The target is a transcriptional repressor from Chloroflexota.

Target sequence: MAARFIDTLRRAGLRVTSQRVAVCEYLARTKIHPTTSQVFEAVREKHPEISQATVYNTLNTLRDLGAIVEISAGTEHTHYETDPDPHVNLVCLRCHQISDLQDTLAPDVLMDNIFHDTGFRATTLQVQVTGFCPACQKAKRQEIGRRLRARTGRTPGKAAGSGGIAGDSSGEL

Starting binder: QKITSTLEITINELKDGATVHFKETGEALNPNGDPVTMIMTAVVEVPSLSKKNLRKLKKVRRMFSKEFIKAFRKVLKKQ

Modelled complex:
């Protein structure tokens, strides 16, 4: 909902201009984890006068107050999580895609416990994991299978005794 | 599984209180030896930065880090 982001801007003391509302409306409807550049291009379609600086400052304000969360997908670009519902994001080391990692956490339990024990409201809880997505895990298994088939069927003439297939994983070490 | 982690706490003051950002970053290897990194962030609103509320924030810090380790172990089993 765009109202959540708009209220955040007001609390930060920013004027709620039509350009900043358009940023908030995009963040409320987006189904991706956008970069700053993707937010800028999407808003510019209806607000061609918007500057990159306005988008950057709006996103920074929302991040600093916890309405959105940065996701680092590598060294090149920062992505944003805009969904207020707590969940886990997976960033794949091989394909660099960002996906949801379902059913790993009960983050609402932590937020409730904080409130119960301290009276403080936790407004955002996000988890980012960097590892391998299921498709890339499968691809790694398939690469291993191809290498094994290639070694057993296609390596010309090397005698097993001259090195054989004594690999890097042998107990011969 | 050996998990190493670092917790960062950032305080952003407002006219009517503050937001306190907890960010914990951890690294480990999954059972296959593949590297896994986890980052957990939370934003907590406090009405003031009084000594009483700072003590309560230390309790939040411990609750947050305890949950981080628990969650990271679950993630490592799935990876």
């Amino acid at each position: 909902m765009a109202a959540r982001f708009i209220d955040t801007l007001r609390r930060a003391g920013l004027r709620v201009t039509s350009q900043r509302v358009a940023v908030c409306e995009y963040l409320a409807r987006t189904k991706i984890h956008p970069t700053t550049s993707q937010v800028f291009e999407a808003v510019r379609e209806k607000h061609p006068e918007i500057s990159q600086a306005t988008v950057y400052n709006t996103l920074n304000t929302l991040r600093d107050l916890g309405a959105i969360v940065e996701i680092s997908a590598g060294t090149e670009h920062t992505h944003y999580e805009t969904d207020p519902d707590p969940h886990v994001n997976l960033v794949c080391l091989r394909c660099h895609q960002i996906s949801d990692l379902q059913d790993t956490l009960a983050p609402d339990v932590l937020m409730d416990n904080i409130f119960h024990d301290t009276g403080f409201r936790a407004t955002t809880l996000q988890v980012q994991v960097t590892g391998f997505c299921p498709a890339c895990q499968k691809a790694k298994r398939q690469e291993i299978g191809r290498r094994l088939r290639a070694r057993t069927g296609r390596t010309p003439g090397k005698a097993a005794g001259s090195g054989g297939i004594a690999g890097d994983s042998s107990g011969e070490l | 599984q050996k998990i190493t982690s670092t917790l960062e706490i950032t305080i952003n003051e407002l006219k009517d209180g503050a937001t306190v950002h907890f960010k914990e970053t951890g690294e480990a290897l999954n059972p296959n030896g593949d590297p896994v990194t986890m980052i957990m962030t939370a934003v907590v609103e406090v009405p003031s930065l009084s000594k009483k509320n700072l003590r309560k924030l230390k309790k939040v810090r411990r609750m947050f880090s305890k949950e981080f380790i628990k969650a990271f172990r679950k993630v490592l089993k799935k990876q």

All structures and binding effects described here are computed predictions, not experimental measurements.

## Round 1: T37K+Q79N

When T37K+Q79N is put into the starting binder, the initial reference, predicted affinity holds. Position 37, on binder strand 3, keeps its backbone hydrogen bond with target T130, which needs no particular side chain. The shorter terminal N79 loses a hydrogen bond to the target's F132 backbone. Neither mutation is kept.

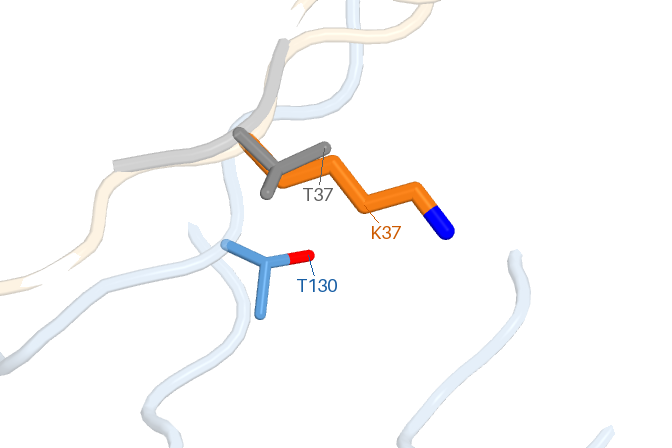
T37K beside target T130, with the old side chain gray, the new one orange and target residues blue. Throughout, dashed lines are the polar contacts of just the one model drawn; some don't hold up in repeat predictions, and the text doesn't count them.

## Round 2: T37N+L57I

Predicted affinity for T37N+L57I is essentially unaltered. Asparagine also preserves the backbone pairing with target T130. In the binder's helix, isoleucine largely gives up the contact L57 makes with target F120. The reference stays.

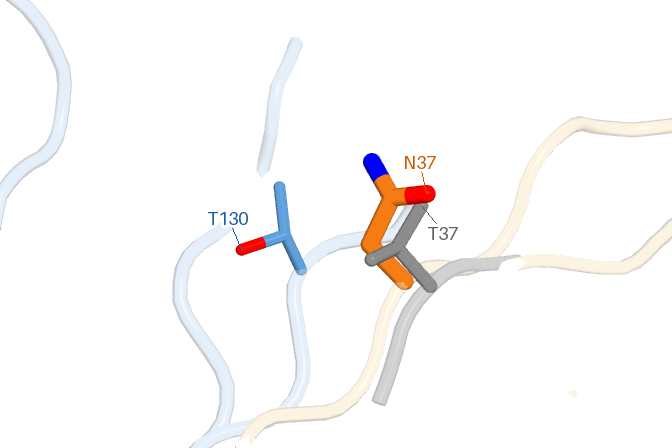
T37N beside target T130.

## Round 3: E45D+K56T

In the model, E45D+K56T leaves binding much as it is. On strand 3, the shorter aspartate retains the salt bridge to target R11 and backbone pairing with R121, but loses contact with T123. Helix residue T56 still rests against target T118 and F120, without lysine's hydrogen bond. Neither mutation is kept.

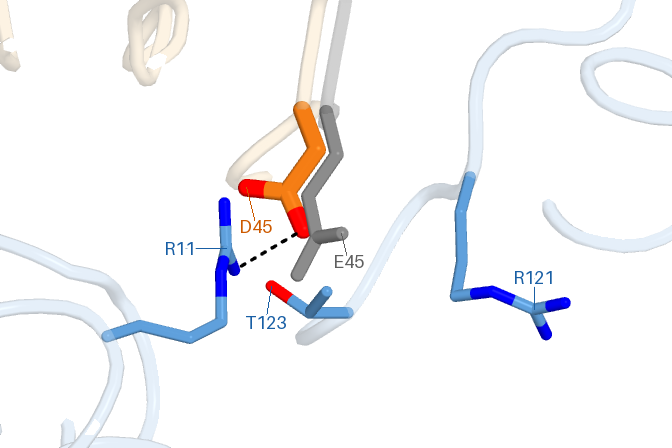
E45D with target R11, R121 and T123.

## Round 4: A71V

When A71V is introduced, predicted affinity rises. This helix position shifts its contact from target L105 to P107, while binder E67 also reaches P107 and binder K78 meets L105. The larger nonpolar side chain may seat the helix more snugly. This variant becomes the reference.

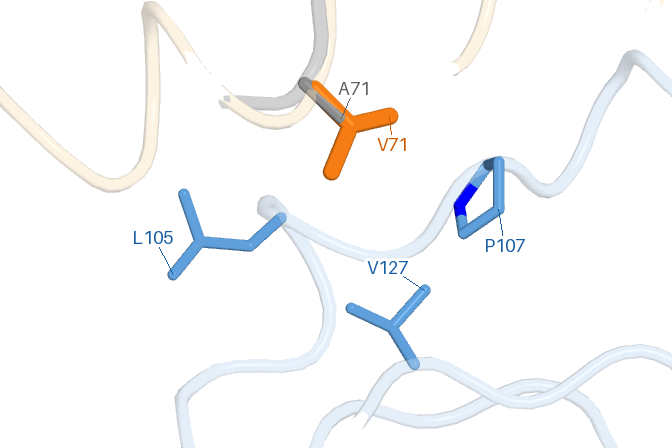
A71V with target L105, P107 and V127.

## Round 5: V44Q

Predicted affinity for V44Q is reduced. On strand 3, valine lies against target F120 and A122. Glutamine exchanges A122 for F115, and neighboring binder E45 loses its backbone bond with target R121. A longer, polar side chain probably fits this hydrophobic patch poorly. The mutation is dropped.

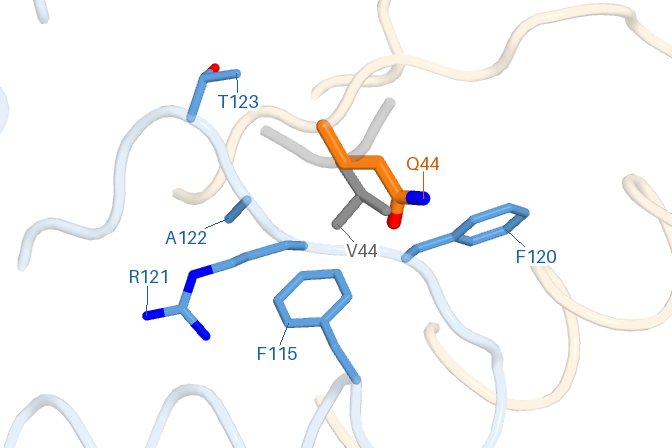
V44Q with target F115, F120, R121 and A122.

## Round 6: M63L+K78L

As modeled, M63L+K78L leaves binding about the same. Both helix positions keep their target partners: N113, I114 and D117 for position 63, and L105 for 78. Leucine appears simply to replace existing hydrocarbon contact, and the reference stands.

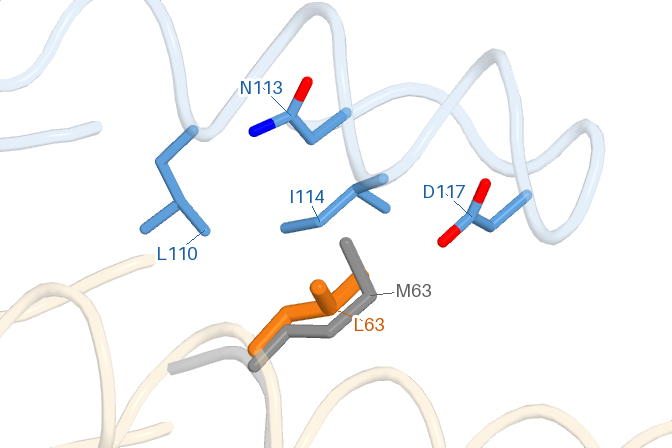
M63L with target L110, N113, I114 and D117.

## Round 7: K78A

With K78A in the binder, predicted affinity holds. Even alanine maintains the contact with target L105, suggesting that lysine's length and charge add little near the helix end. The mutation is not carried forward.

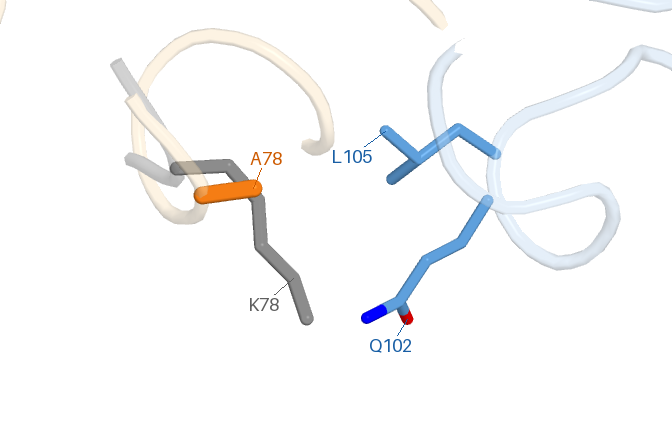
K78A with target Q102 and L105.

## Round 8: V44E

Computed affinity for V44E is compromised. Like glutamine, glutamate trades target A122 for F115, and binder E45 loses its pairing with target R121. Since the neutral amide also fares worse, length and polarity seem a likelier cause than charge alone. V44 stays.

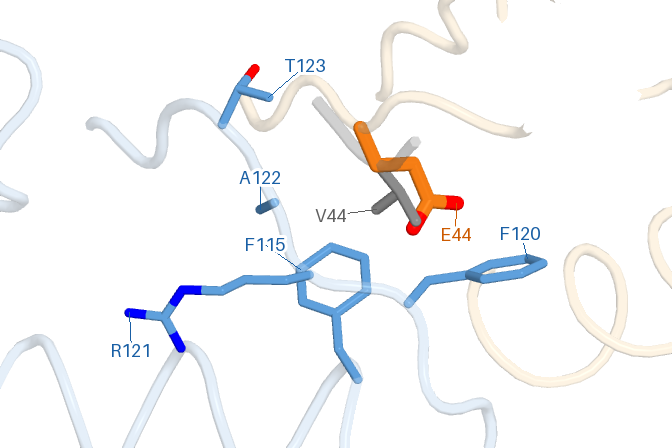
V44E with target F115, F120, R121 and A122.

## Round 9: V75I

V75I is predicted to leave binding largely unchanged. Both residues reach from the helix to target V129. The extra carbon finds no new partner, and binder M38 loses its own contact with V129. The reference keeps valine.

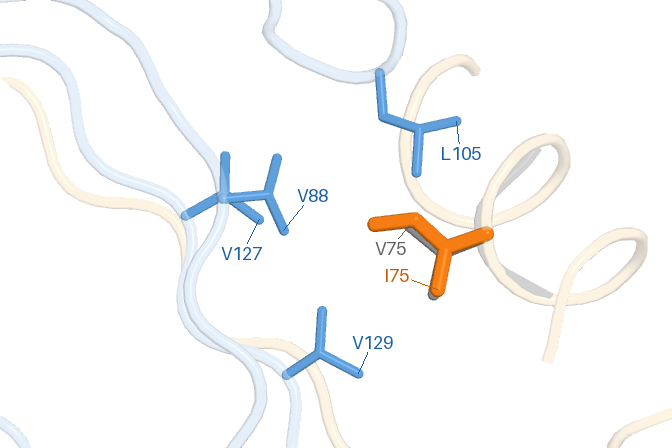
V75I with target V88, L105, V127 and V129.

## Round 10: A42L

When A42L enters the binder, predicted affinity rises. Alanine on strand 3 only grazes target T124 and L125, whereas leucine packs against I114 and L125. Filling this hydrophobic space plausibly outweighs contacts lost elsewhere, including that of binder V44 with target F120. A42L joins A71V in the reference.

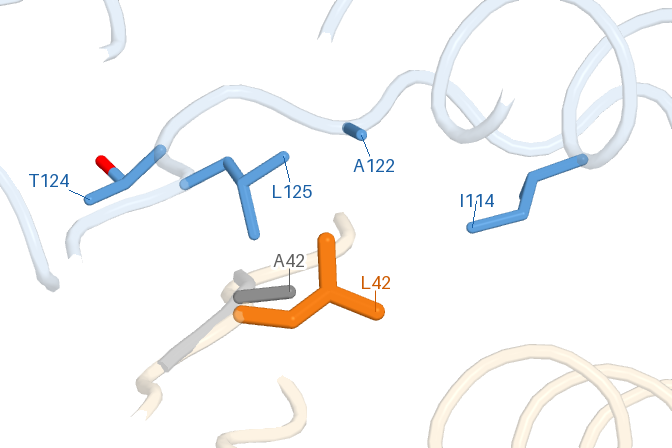
A42L with target I114, A122, T124 and L125.

## Round 11: H21I+K78S

Predicted affinity for H21I+K78S is improved. On strand 2, H21 contacts target D64 and L65 and hydrogen-bonds to the D64 backbone, while isoleucine merely skims that segment. In the current reference, K78 lies against target L101, D103 and T104 and bonds to the Q102 backbone; serine only brushes L105.

Binder T41 gains contact with target V69, and binder E67 with target P107, but the contacts do not clearly explain the result. Neither mutation is tested alone, and both enter the reference.

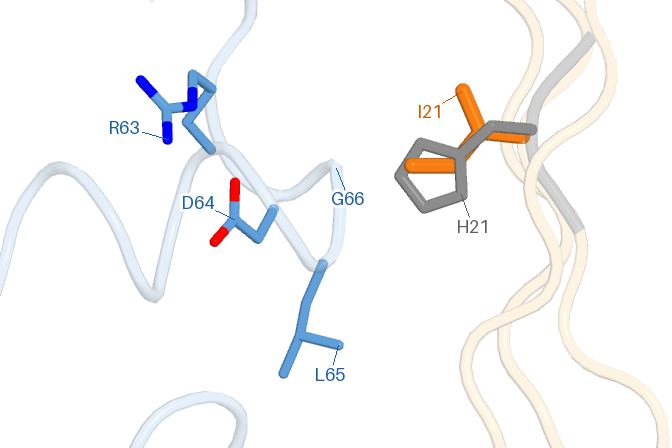
H21I with target R63, D64, L65 and G66.

## Round 12: N12H

In the model, N12H leaves binding about where it is. On strand 1, histidine keeps asparagine's hydrogen bond to the target's D64 backbone and its contact with L65. Added packing against D64 brings no evident benefit, and N12 stays.

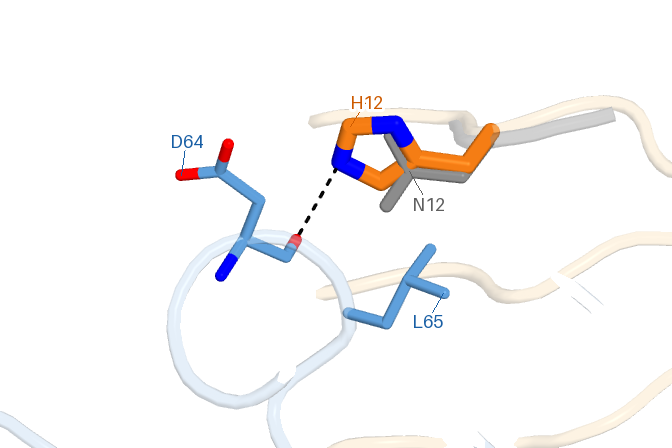
N12H with target D64 and L65.

## Round 13: E45Q+Q79F

When E45Q+Q79F is introduced, predicted affinity holds. Q45 replaces the salt bridge with hydrogen bonds to target R11 and T123, preserving the backbone pairing with R121. At the binder's terminus, phenylalanine settles against target L90, L101 and V129, where glutamine makes little contact. The effects could be small or offsetting, and neither mutation is kept.

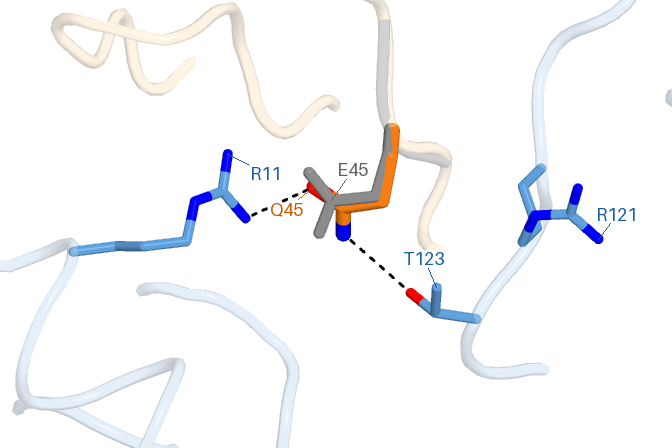
E45Q with target R11, R121 and T123.

## Round 14: T41I

Computed affinity for T41I is effectively unaltered. Both residues are beta-branched, which suits a strand, and both touch target V69 and pair with the Q126 backbone. The hydroxyl appears dispensable, but the reference is retained.

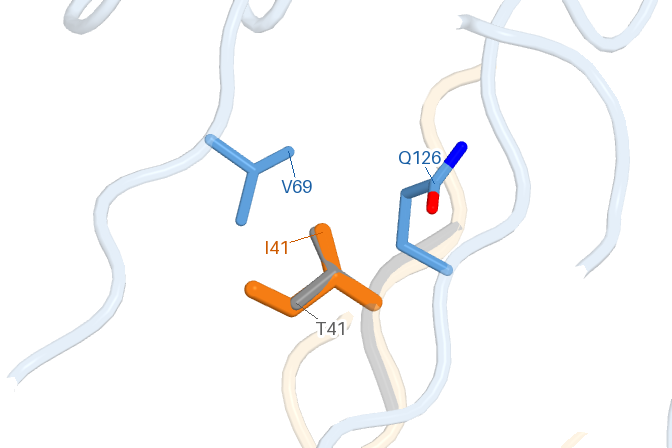
T41I with target V69 and Q126.

## Round 15: N12H+D34N

N12H+D34N is predicted to leave binding much the same. H12 again adds contact with target D64. On strand 3, the neutral N34 stays against target F132 but loses the salt bridge to K140. Since N12H alone changes little, that bridge probably contributes little. Neither mutation is kept.

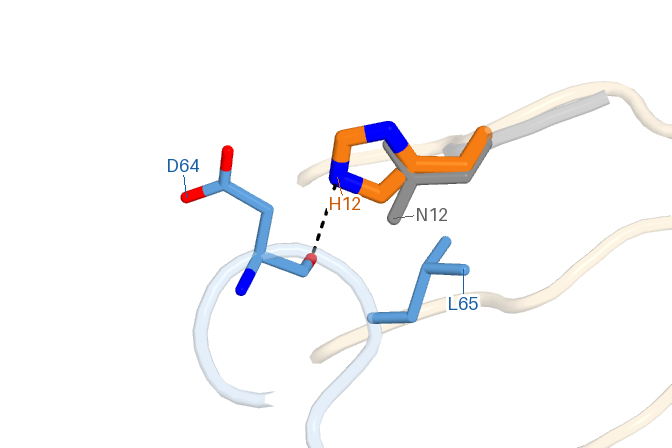
N12H in the double mutant, with target D64 and L65.

## Final design and target preferences

The best design is the round 11 variant, carrying H21I+A42L+A71V+K78S. It is predicted to bind far better than the starting binder.

Final sequence: QKITSTLEITINELKDGATVIFKETGEALNPNGDPVTMIMTLVVEVPSLSKKNLRKLKKVRRMFSKEFIKVFRKVLKSQ

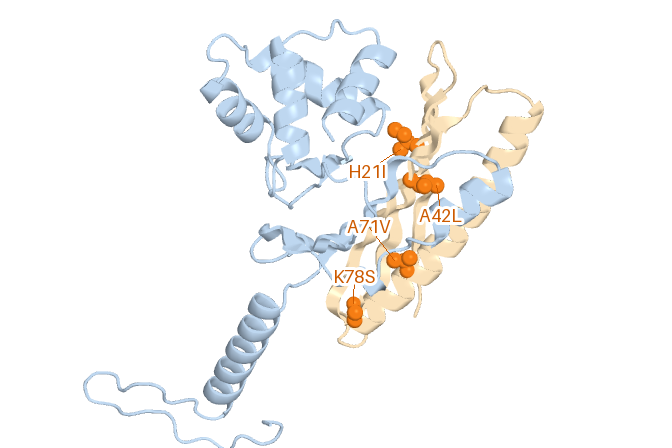
The final complex, with the target pale blue, the binder pale orange and side chains that differ from the start as orange spheres.

The predictions favor a binder strand that pairs with the target's backbone from R121 to T130, through positions 37, 39, 41, 43 and 45. The substitutions tried at 37, 41 and 45 preserve this pairing and are tolerated. Between the pairing positions, nonpolar M38, M40, L42 and V44 meet target V129, V127, L125, I114 and A122. The binder's helix covers the adjoining surface, including target P107, L110, I114 and F120.

The clearest predicted preferences in the binder are leucine over alanine at 42, valine over alanine at 71, and compact, nonpolar valine at 44. I21 and S78 are favored as a pair, for unclear reasons. Variants with extra bulk at 75 or 79, or without the salt bridge at 34 or 45, fare about the same. What the predictions argue against is a long polar or acidic side chain at 44, where it meets the target's phenylalanines and appears to disturb the neighboring backbone pairing.